# Designing a minibinder for dTDP-glucose 4,6-dehydratase

The target is dTDP-glucose 4,6-dehydratase: MESILVTGGAGYVGSTLVPTLLTEGYKVRVLDNLTYGGFGLLQNFMNENFDFIHGDASDEQIVKKSLKDIDHIIHLAALVGYPACKRYPDVAEKSNVRTTEVIKKLKSSEQWFIYSSTGSVYGVVTDDICTETTPANALSIYGETKVRAENIVLTEDKSIVYRFATAFGISPRLRLDLLINNFVFQVLKNKSLIVYEKSFKRTFIHVDDMAKSFIFAIKNRDKMAGEIYNVGNTSMNYTKEKLCYMIKDRMDYYLHFAEYDGDADKRNYEVSYDKINKLGYNTTISMEQGIDELFKALEVIDIPNIYSNHAIL

The starting binder is: SDDLEEVLNEENAEAFQEFIKLFFELALDAFDDDTQDFVFQELFQEFVKLMREGGEFTKEVFLEMLDKL

Predicted starting complex, target first:
């Protein structure tokens, strides 16, 4: 039975990933400092294959303990989102770079190092499609620190770097600062939405499909070693305008598109997912399914401020 | 619905256009693509509060809103 360390396992992705890994028959250890709380993990504590270490992934003694008897490291620990990263730059550096450095220092060469990065690393782009060979050009502290962490991970032969499409969907530790999650929340709260740059296009991935991608990495690791993979599917590419009307199909609301006559330029970029798709990974949850999921949950469950990374810090 | 329609009236149209202009000029490129829409919605909620209170919208006020994020 293989054992997995998930750093940041109490967060949005981690709280979905952990029970998925346990169901697949892995032993799972979470290392988390609980900055965003730990409530999303509560149901796992009866499972004999679940273990938890409360601590900071920048602490060498805690990481040394956490790495004992581990086969695979899924490193999710990060401070995410611009408001959090701008407000707390020292925490962003510590969470995104220092933690990766400590893990690199203390892991053995036999332990796999799987890193959760972001499509935001490509930055402002040309008209070209971004592939895994497109140079990173991060424009934010968040993106810059993720690129630095990618480089540390890639010094390991037994490593995999995932650059995810924009996440959405329900998780035991939900985020309301993600585009789709926020739009549904705003529509339910205000019965209205104002949207700038209606032609802005991005690719999206459901959080459950993100969890499945890590299982895919573990099972296919020998084919994937030492490389970067864009994770998502081109079929999940949408403009904001299209998303707003898909939401409107589920529930009517007042929709206003704001216009700006300045040079609101070409921040659109397209990403190729061919590399991982050719290995057999594909997303399984449609935008319509995720929108319906969000409405069903948020129509009845009030979400306190603790489900915003900004509000916690 | 009521909140947005109330703010987007003729009385507030100039202030709203200035809000959009300031967001594009001062805020948009400073934010990560994944959370830009959240930031916009948060700033717009503060703009709505100001307009309901009969306050004056200025560049200085916008910068104060941005700093509170």
């Amino acid at each position: 039975m293989e054992s997995i360390l998930v750093t940041g396992g109490a967060g949005y992705v981690g709280s979905t990933l952990v029970p998925t890994l346990l169901t697949e028959g892995y032993k799972v250890r979470v290392l988390d400092n609980l900055t965003y709380g730990g409530f999303g993990l509560l149901q796992n504590f009866m499972n004999e294959n679940f273990d938890f270490i409360h601590g900071d992934a920048s602490d060498e003694q805690i990481v040394k303990k956490s790495l004992k008897d581990i086969d695979h490291i899924i490193h999710l620990a990060a401070l995410v989102g611009y408001p959090a990263c701008k407000r707390y730059p020292d925490v962003a550096e510590k969470s995104n770079v220092r933690t990766t450095e400590v893990i690199k220092k203390l892991k053995s060469s036999e332990q796999w190092f799987i890193y959760s990065s972001t499509g935001s690393v490509y930055g402002v782009v040309t008209d070209d499609i971004c592939t895994e060979t497109t140079p990173a050009n991060a424009l934010s502290i968040y993106g810059e620190t993720k690129v630095r962490a990618e480089n540390i991970v890639l010094t390991e032969d037994k490593s995999i770097v995932y650059r995810f499409a924009t996440a959405f969907g329900i998780s035991p530790r939900l985020r309301l600062d993600l585009l789709i999650n926020n739009f549904v929340f705003q529509v339910l709260k205000n019965k209205s939405l104002i949207v700038y740059e209606k032609s802005f296009k991005r690719t999206f991935i459901h959080v459950d499909d993100m969890a499945k991608s890590f299982i895919f990495a573990i099972k296919n690791r020998d084919k994937m070693a030492g490389e970067i993979y864009n994770v998502g599917n081109t079929s999940m590419n949408y403009t904001k305008e299209k998303l707003c009307y898909m939401i409107k199909d589920r529930m009517d609301y007042y929709l206003h598109f704001a216009e700006y006559d300045g040079d609101a330029d070409k921040r659109n970029y397209e990403v190729s997912y061919d590399k991982i798709n050719k290995l057999g990974y594909n997303t399984t949850i449609s935008m319509e399914q995720g929108i319906d999921e969000l409405f069903k949950a948020l129509e009845v469950i009030d979400i306190p401020n603790i489900y915003s990374n900004h509000a916690i810090l | 619905s009521d909140d947005l329609e109330e703010v987007l009236n003729e009385e507030n149209a100039e202030a709203f256009q200035e809000f959009i202009k300031l967001f594009f000029e001062l805020a948009l490129d400073a934010f990560d693509d994944d959370t830009q829409d959240f930031v916009f919605q948060e700033l717009f909620q503060e703009f709505v509060k100001l307009m309901r209170e009969g306050g004056e919208f200025t560049k200085e006020v916008f910068l104060e809103m941005l700093d509170k994020l």

All structures and binding effects described here are computed predictions, untested by experiment.

Trial 1. With Asp29Asn/Thr35Val/Phe38Trp, the binder is predicted to bind more strongly than the starting design, and it becomes the parent sequence for further mutations. Trp38, in the binder's third helix, sets a larger ring against target Asp177, Asn182 and His310, the patch phenylalanine covered. Val35 rests on target Asp177 as threonine did, and position 29 stays peripheral. The broader ring may fill the patch better, though no mutation can take sole credit.

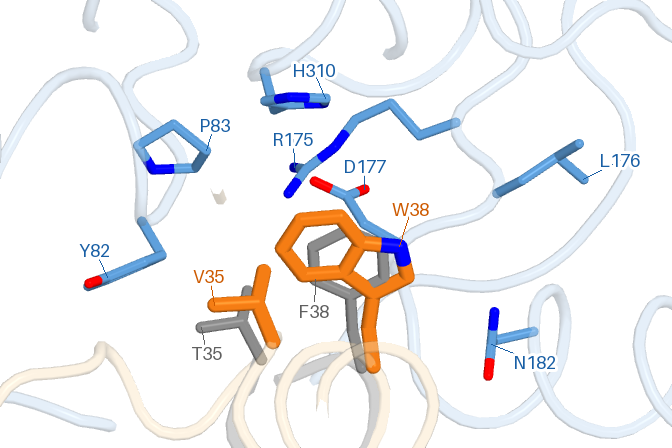
Phe38Trp and Thr35Val, with old side chains in gray, new ones in orange and target residues, including Asp177, Asn182 and His310, in blue. The close-ups each come from a single predicted structure, whose polar contacts are dashed; a bond that most other predictions lack is treated as absent in the text.

Trial 2. Leu8Glu/Asp37Leu sharply reduces predicted target engagement, so the parent sequence stays. Binder Asp37 lay against target Leu179, Phe183 and Tyr196 and formed a salt bridge with Lys240; leucine meets only Asn182 and Phe183. Binder position 8 trades packing on target His256 for hydrogen bonds to it and Tyr254. The lost charge pair is a plausible cause, but Glu8 may share the blame.

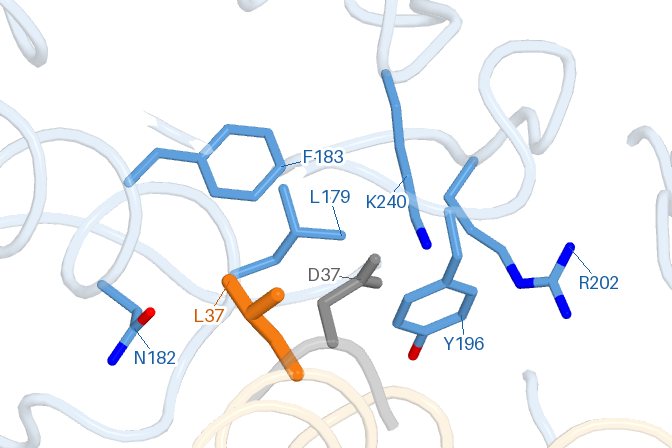
Asp37Leu among target Leu179, Asn182, Phe183 and Lys240.

Trial 3. Asp32Glu/Asp33Arg/Leu69Ile is likely a wash for predicted binding and is not kept. Binder Glu32 preserves the contacts with target Ser120 and Tyr142. Arg33 gives up a salt bridge to target Arg267 and brings positive charge near both it and Arg202. Hydrogen bonds to target Tyr269 and the Arg267 backbone may offset that repulsion. The binder's last residue loses its backbone hydrogen bond to target Arg87.

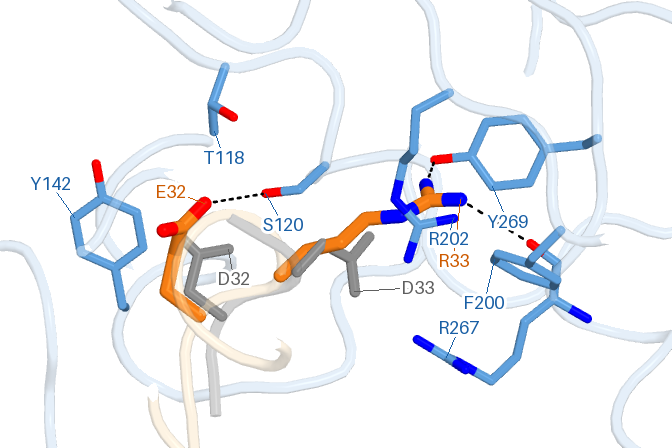
Asp33Arg and Asp32Glu beside target Ser120, Tyr142, Arg202, Arg267 and Tyr269.

Trial 4. The Phe24His/Gln36Ile variant is expected to gain affinity and becomes the parent sequence. In the binder's second helix, Phe24 leaned on target Tyr196, Glu197 and Tyr260. Histidine still meets Tyr260 and now hydrogen-bonds to Tyr196, suggesting that a polar ring suits this spot. Position 36 only grazes the target before and after. Elsewhere, binder Phe16 and Phe40 gain contacts with target His256 and Ala258, respectively.

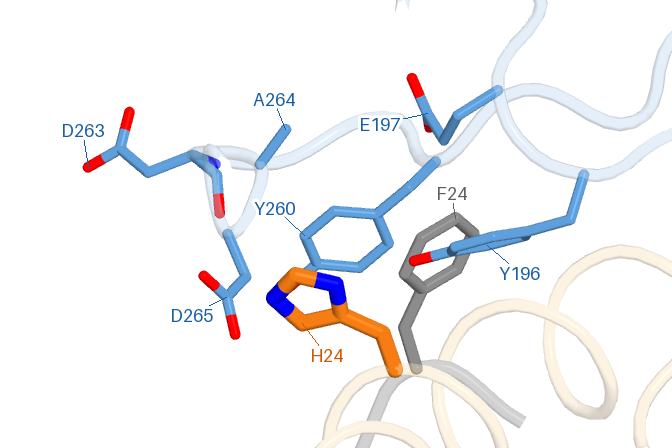
Phe24His next to target Tyr196, Glu197 and Tyr260.

Trial 5. With Ile20Val/Leu28Ile/Asp33Glu, the binder is predicted to bind about as strongly as the parent sequence, which is retained. Binder Val20 exchanges target Ala258 for Tyr196 while keeping Tyr260. Ile28 stops packing against target Arg267 but holds its backbone hydrogen bond there, and Glu33 moves the salt bridge from that arginine to target Arg202. These conservative mutations seem to trade contacts of similar worth.

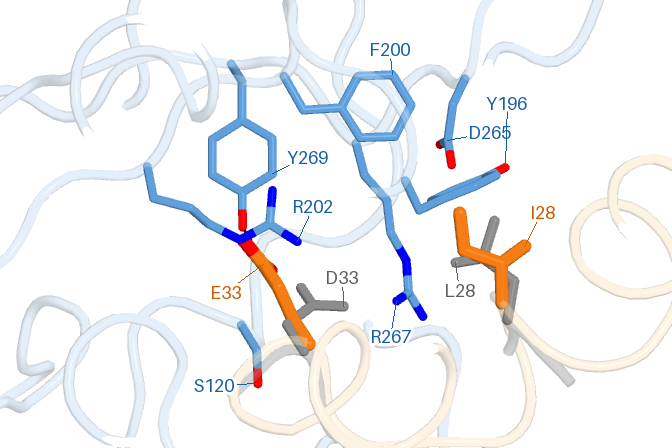
Asp33Glu and Leu28Ile with target Tyr196, Arg202, Arg267 and Tyr269.

Trial 6. Asp34Glu/Asp67Ser/Leu69Phe leaves modeled target engagement comparable to that of the parent sequence and is set aside. Binder Asp34 hydrogen-bonded to target Thr166, whereas the longer glutamate pairs with Arg175 and touches Leu178. At the binder's tail, Ser67 has no lasting contact and Phe69 loses a backbone hydrogen bond to target His310. The new salt bridge may simply balance the losses.

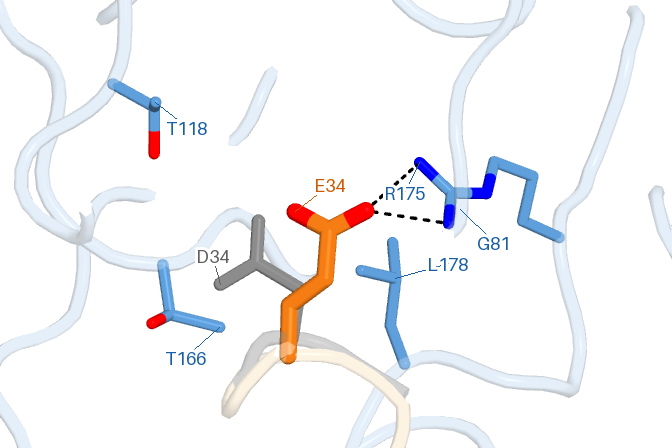
Asp34Glu near target Thr166, Arg175 and Leu178.

Trial 7. His24Lys/Gln41Leu is likely a setback for predicted binding, and the parent sequence stands. Binder Lys24 forms salt bridges with target Glu197 and Asp263 but abandons histidine's contacts with Tyr196 and Tyr260. Binder Leu41 lies against target Gln186, Leu193 and Ile194, yet cannot make glutamine's hydrogen bond to the Ile194 backbone. The new contacts apparently fail to repay the old ones, though either mutation could be responsible.

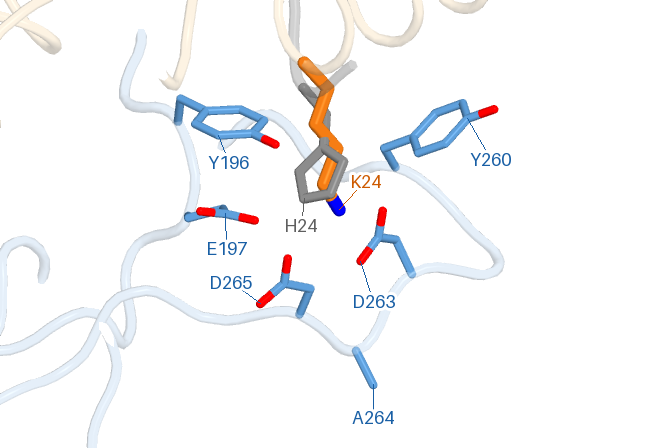
His24Lys with target Tyr196, Glu197, Tyr260 and Asp263.

Trial 8. The Phe31Ile/Asp33Phe/Trp38Leu variant is expected to lose a great deal of affinity and is dropped. Binder Phe33 sits against target Arg202, Arg267 and Tyr269 without aspartate's salt bridge. The smaller Leu38 reaches target Asp177 but no longer Asn182 or His310, while Ile31 still meets target Tyr82. Binder Asp34 and Val35 lose contacts too, hinting that the loop carrying them is unsettled.

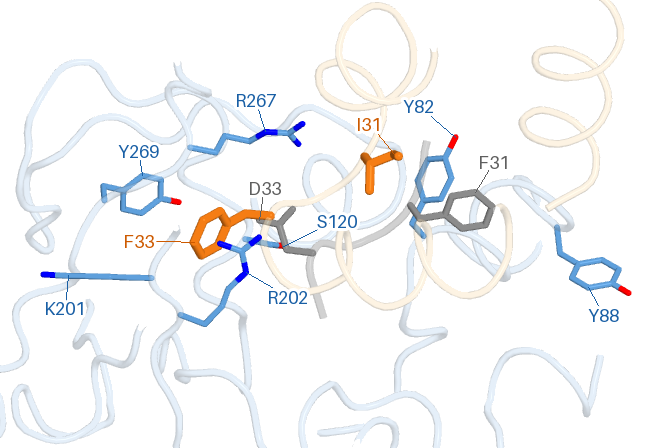
Asp33Phe and Phe31Ile beside target Tyr82, Arg202, Arg267 and Tyr269.

Trial 9. With Ser1Gln/Gln17Tyr/Asp33Ile, the binder is predicted to bind more weakly than the parent sequence, which stays. Gln1 adds contact with target Tyr254, and Tyr17 engages target Tyr260 and Asp261. Ile33, however, replaces the salt bridge to target Arg267 with nonpolar packing. Since arginine and glutamate are tolerated at position 33, lost polarity is a better guess than lost negative charge alone, although the mutation is not isolated.

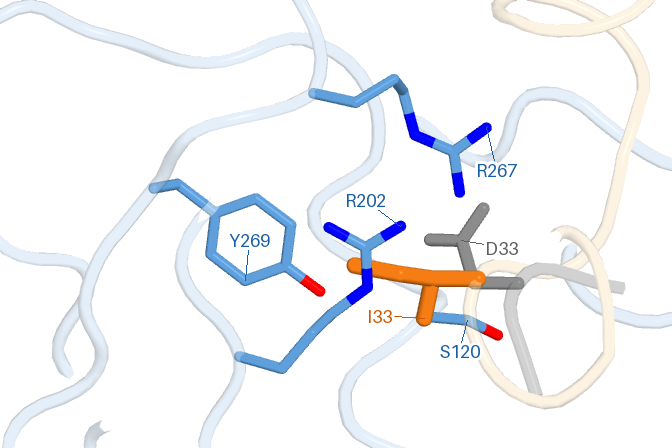
Asp33Ile among target Ser120, Arg202, Arg267 and Tyr269.

Trial 10. Glu5Lys/Asp32Glu has little effect on computed target engagement and is not carried forward. Binder position 5 rests on target Tyr254 with either charge, perhaps because both side chains offer a stretch of hydrocarbon to the ring. Binder Glu32 touches target Tyr142 just as aspartate did.

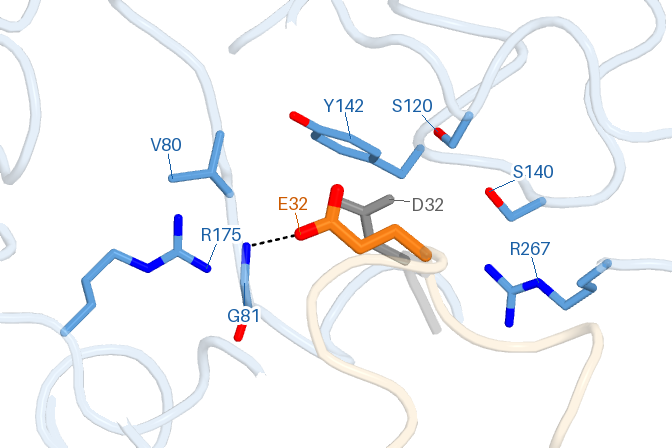
Asp32Glu near target Ser120, Ser140 and Tyr142.

Trial 11. Asp2Asn/Asp32Glu is predicted to be a wash, leaving the parent sequence in place. Binder Asp2 had no stable partner, and asparagine only brushes target Tyr254. Glu32 again preserves the contact with target Tyr142, further evidence that either acid fits there.

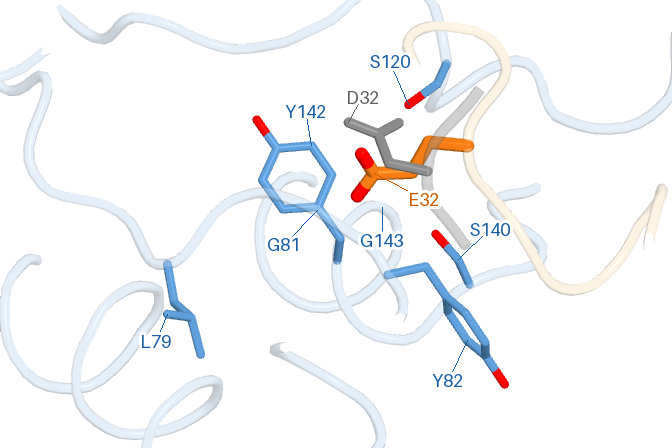
Asp32Glu with target Tyr82, Ser120, Ser140 and Tyr142.

Trial 12. The Asp2Asn/Leu4Tyr variant is expected to gain affinity and becomes the parent sequence. In the binder's first helix, Leu4 touched target Ile194 and Tyr254; tyrosine keeps both and extends along the strand to Ser192 and Leu193. Binder Asn2 now hydrogen-bonds to target Ser192 and lies against Tyr254. Asp2Asn brings no evident gain in trial 11, so Tyr4 probably matters, either directly or by helping to position Asn2.

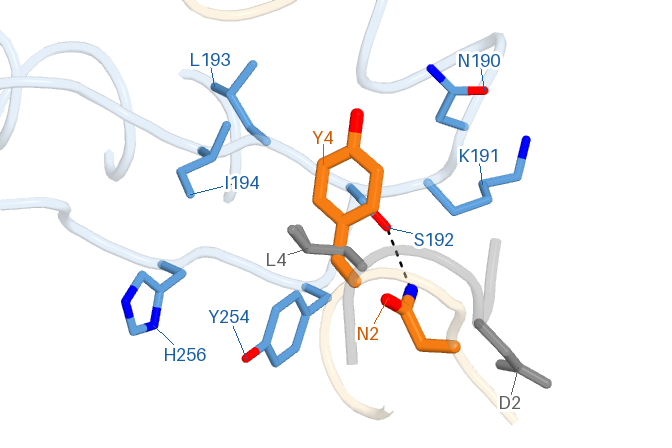
Leu4Tyr and Asp2Asn alongside target Ser192, Leu193, Ile194 and Tyr254.

Trial 13. With Asn2Asp/Tyr4Leu/Trp38Phe, the binder is predicted to bind more weakly than the parent sequence, so these reversions are discarded. Asp2 disengages, and Leu4 retains only target Tyr254. Phe38 keeps target Asp177 and Asn182 but swaps His310 for Tyr82. The result fits a preference for larger aromatics at positions 4 and 38, though undoing trial 12 could explain it alone.

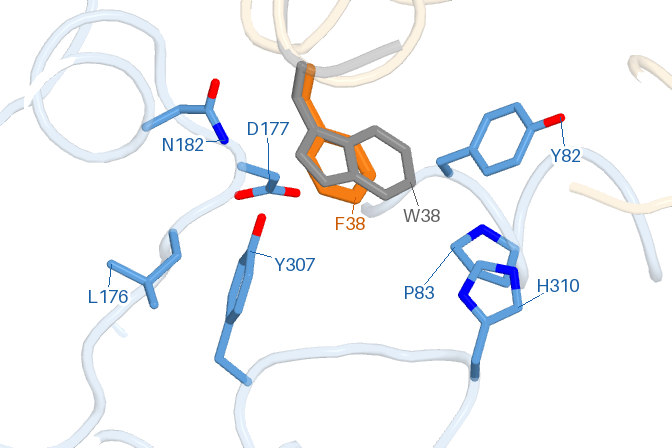
Trp38Phe among target Tyr82, Asp177, Asn182 and His310.

Trial 14. His24Phe/Leu26Ala reduces predicted target engagement relative to the parent sequence and is not kept. Binder Phe24 packs against target Tyr196, Glu197 and Tyr260 but lacks histidine's hydrogen bond to Tyr196. Position 26 makes no persistent target contact in either form. Together with trial 4, this points to the value of His24, although Ala26 could affect the binder's own fold.

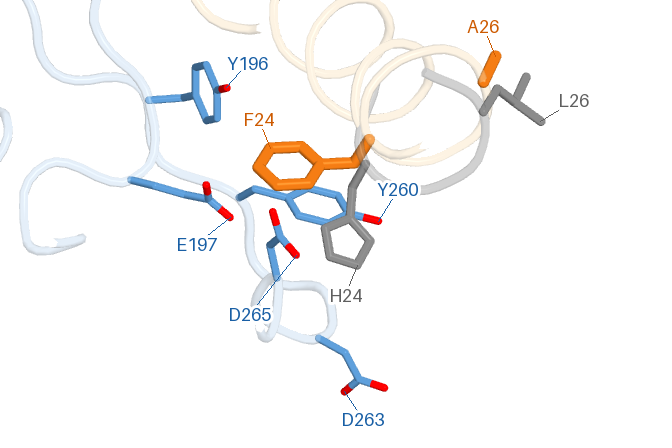
His24Phe and Leu26Ala, shown with target Tyr196, Glu197 and Tyr260.

The best design overall comes from trial 12. It carries Asp2Asn/Leu4Tyr/Phe24His/Asp29Asn/Thr35Val/Gln36Ile/Phe38Trp and is predicted to bind far better than the starting binder, with a confidently modeled interface.

Its sequence is: SNDYEEVLNEENAEAFQEFIKLFHELALNAFDDDVIDWVFQELFQEFVKLMREGGEFTKEVFLEMLDKL

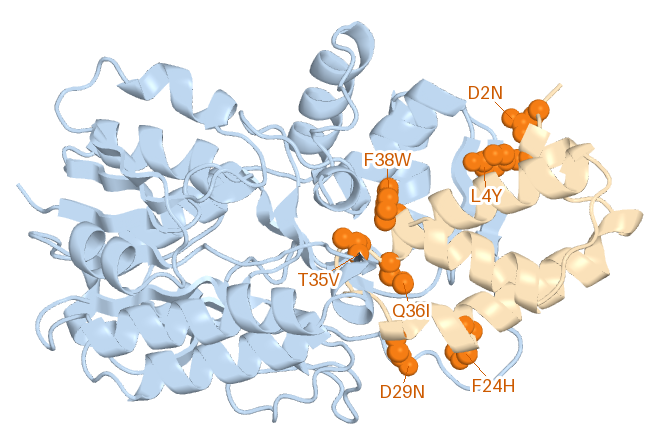
The final complex, with the target in pale blue, the binder in pale orange and side chains that differ from the start as orange spheres.

Against this target, the predictions favor broad packing across its strands, supported by well-placed hydrogen bonds. Binder Tyr4 covers target Ser192 through Ile194 and Tyr254, with Asn2 bonding alongside. The binder's hydrophobic Phe16, Ile20, Phe23, Leu28, Phe40 and Phe44 spread over the surface formed by target Ile194, Tyr196, His256, Ala258 and Tyr260, though the phenylalanines are never varied. The favored designs also have a hydrogen-bonding ring at binder position 24, glutamine at 41 to reach the target backbone, and tryptophan at 38 against target Asp177, Asn182 and His310.

Near the target's basic residues, the predictions favor an acid at binder position 37, facing Lys240, and a charged, hydrogen-bonding side chain at 33, facing Arg267 and Tyr269. Binder positions 32 and 34 appear to accept either acid, and 5, 67 and 69 look permissive. Because every trial combines mutations, these preferences are inferences. They argue against nonpolar residues at 33, 37 and 41, a smaller side chain at 38, and replacing His24 with lysine or phenylalanine.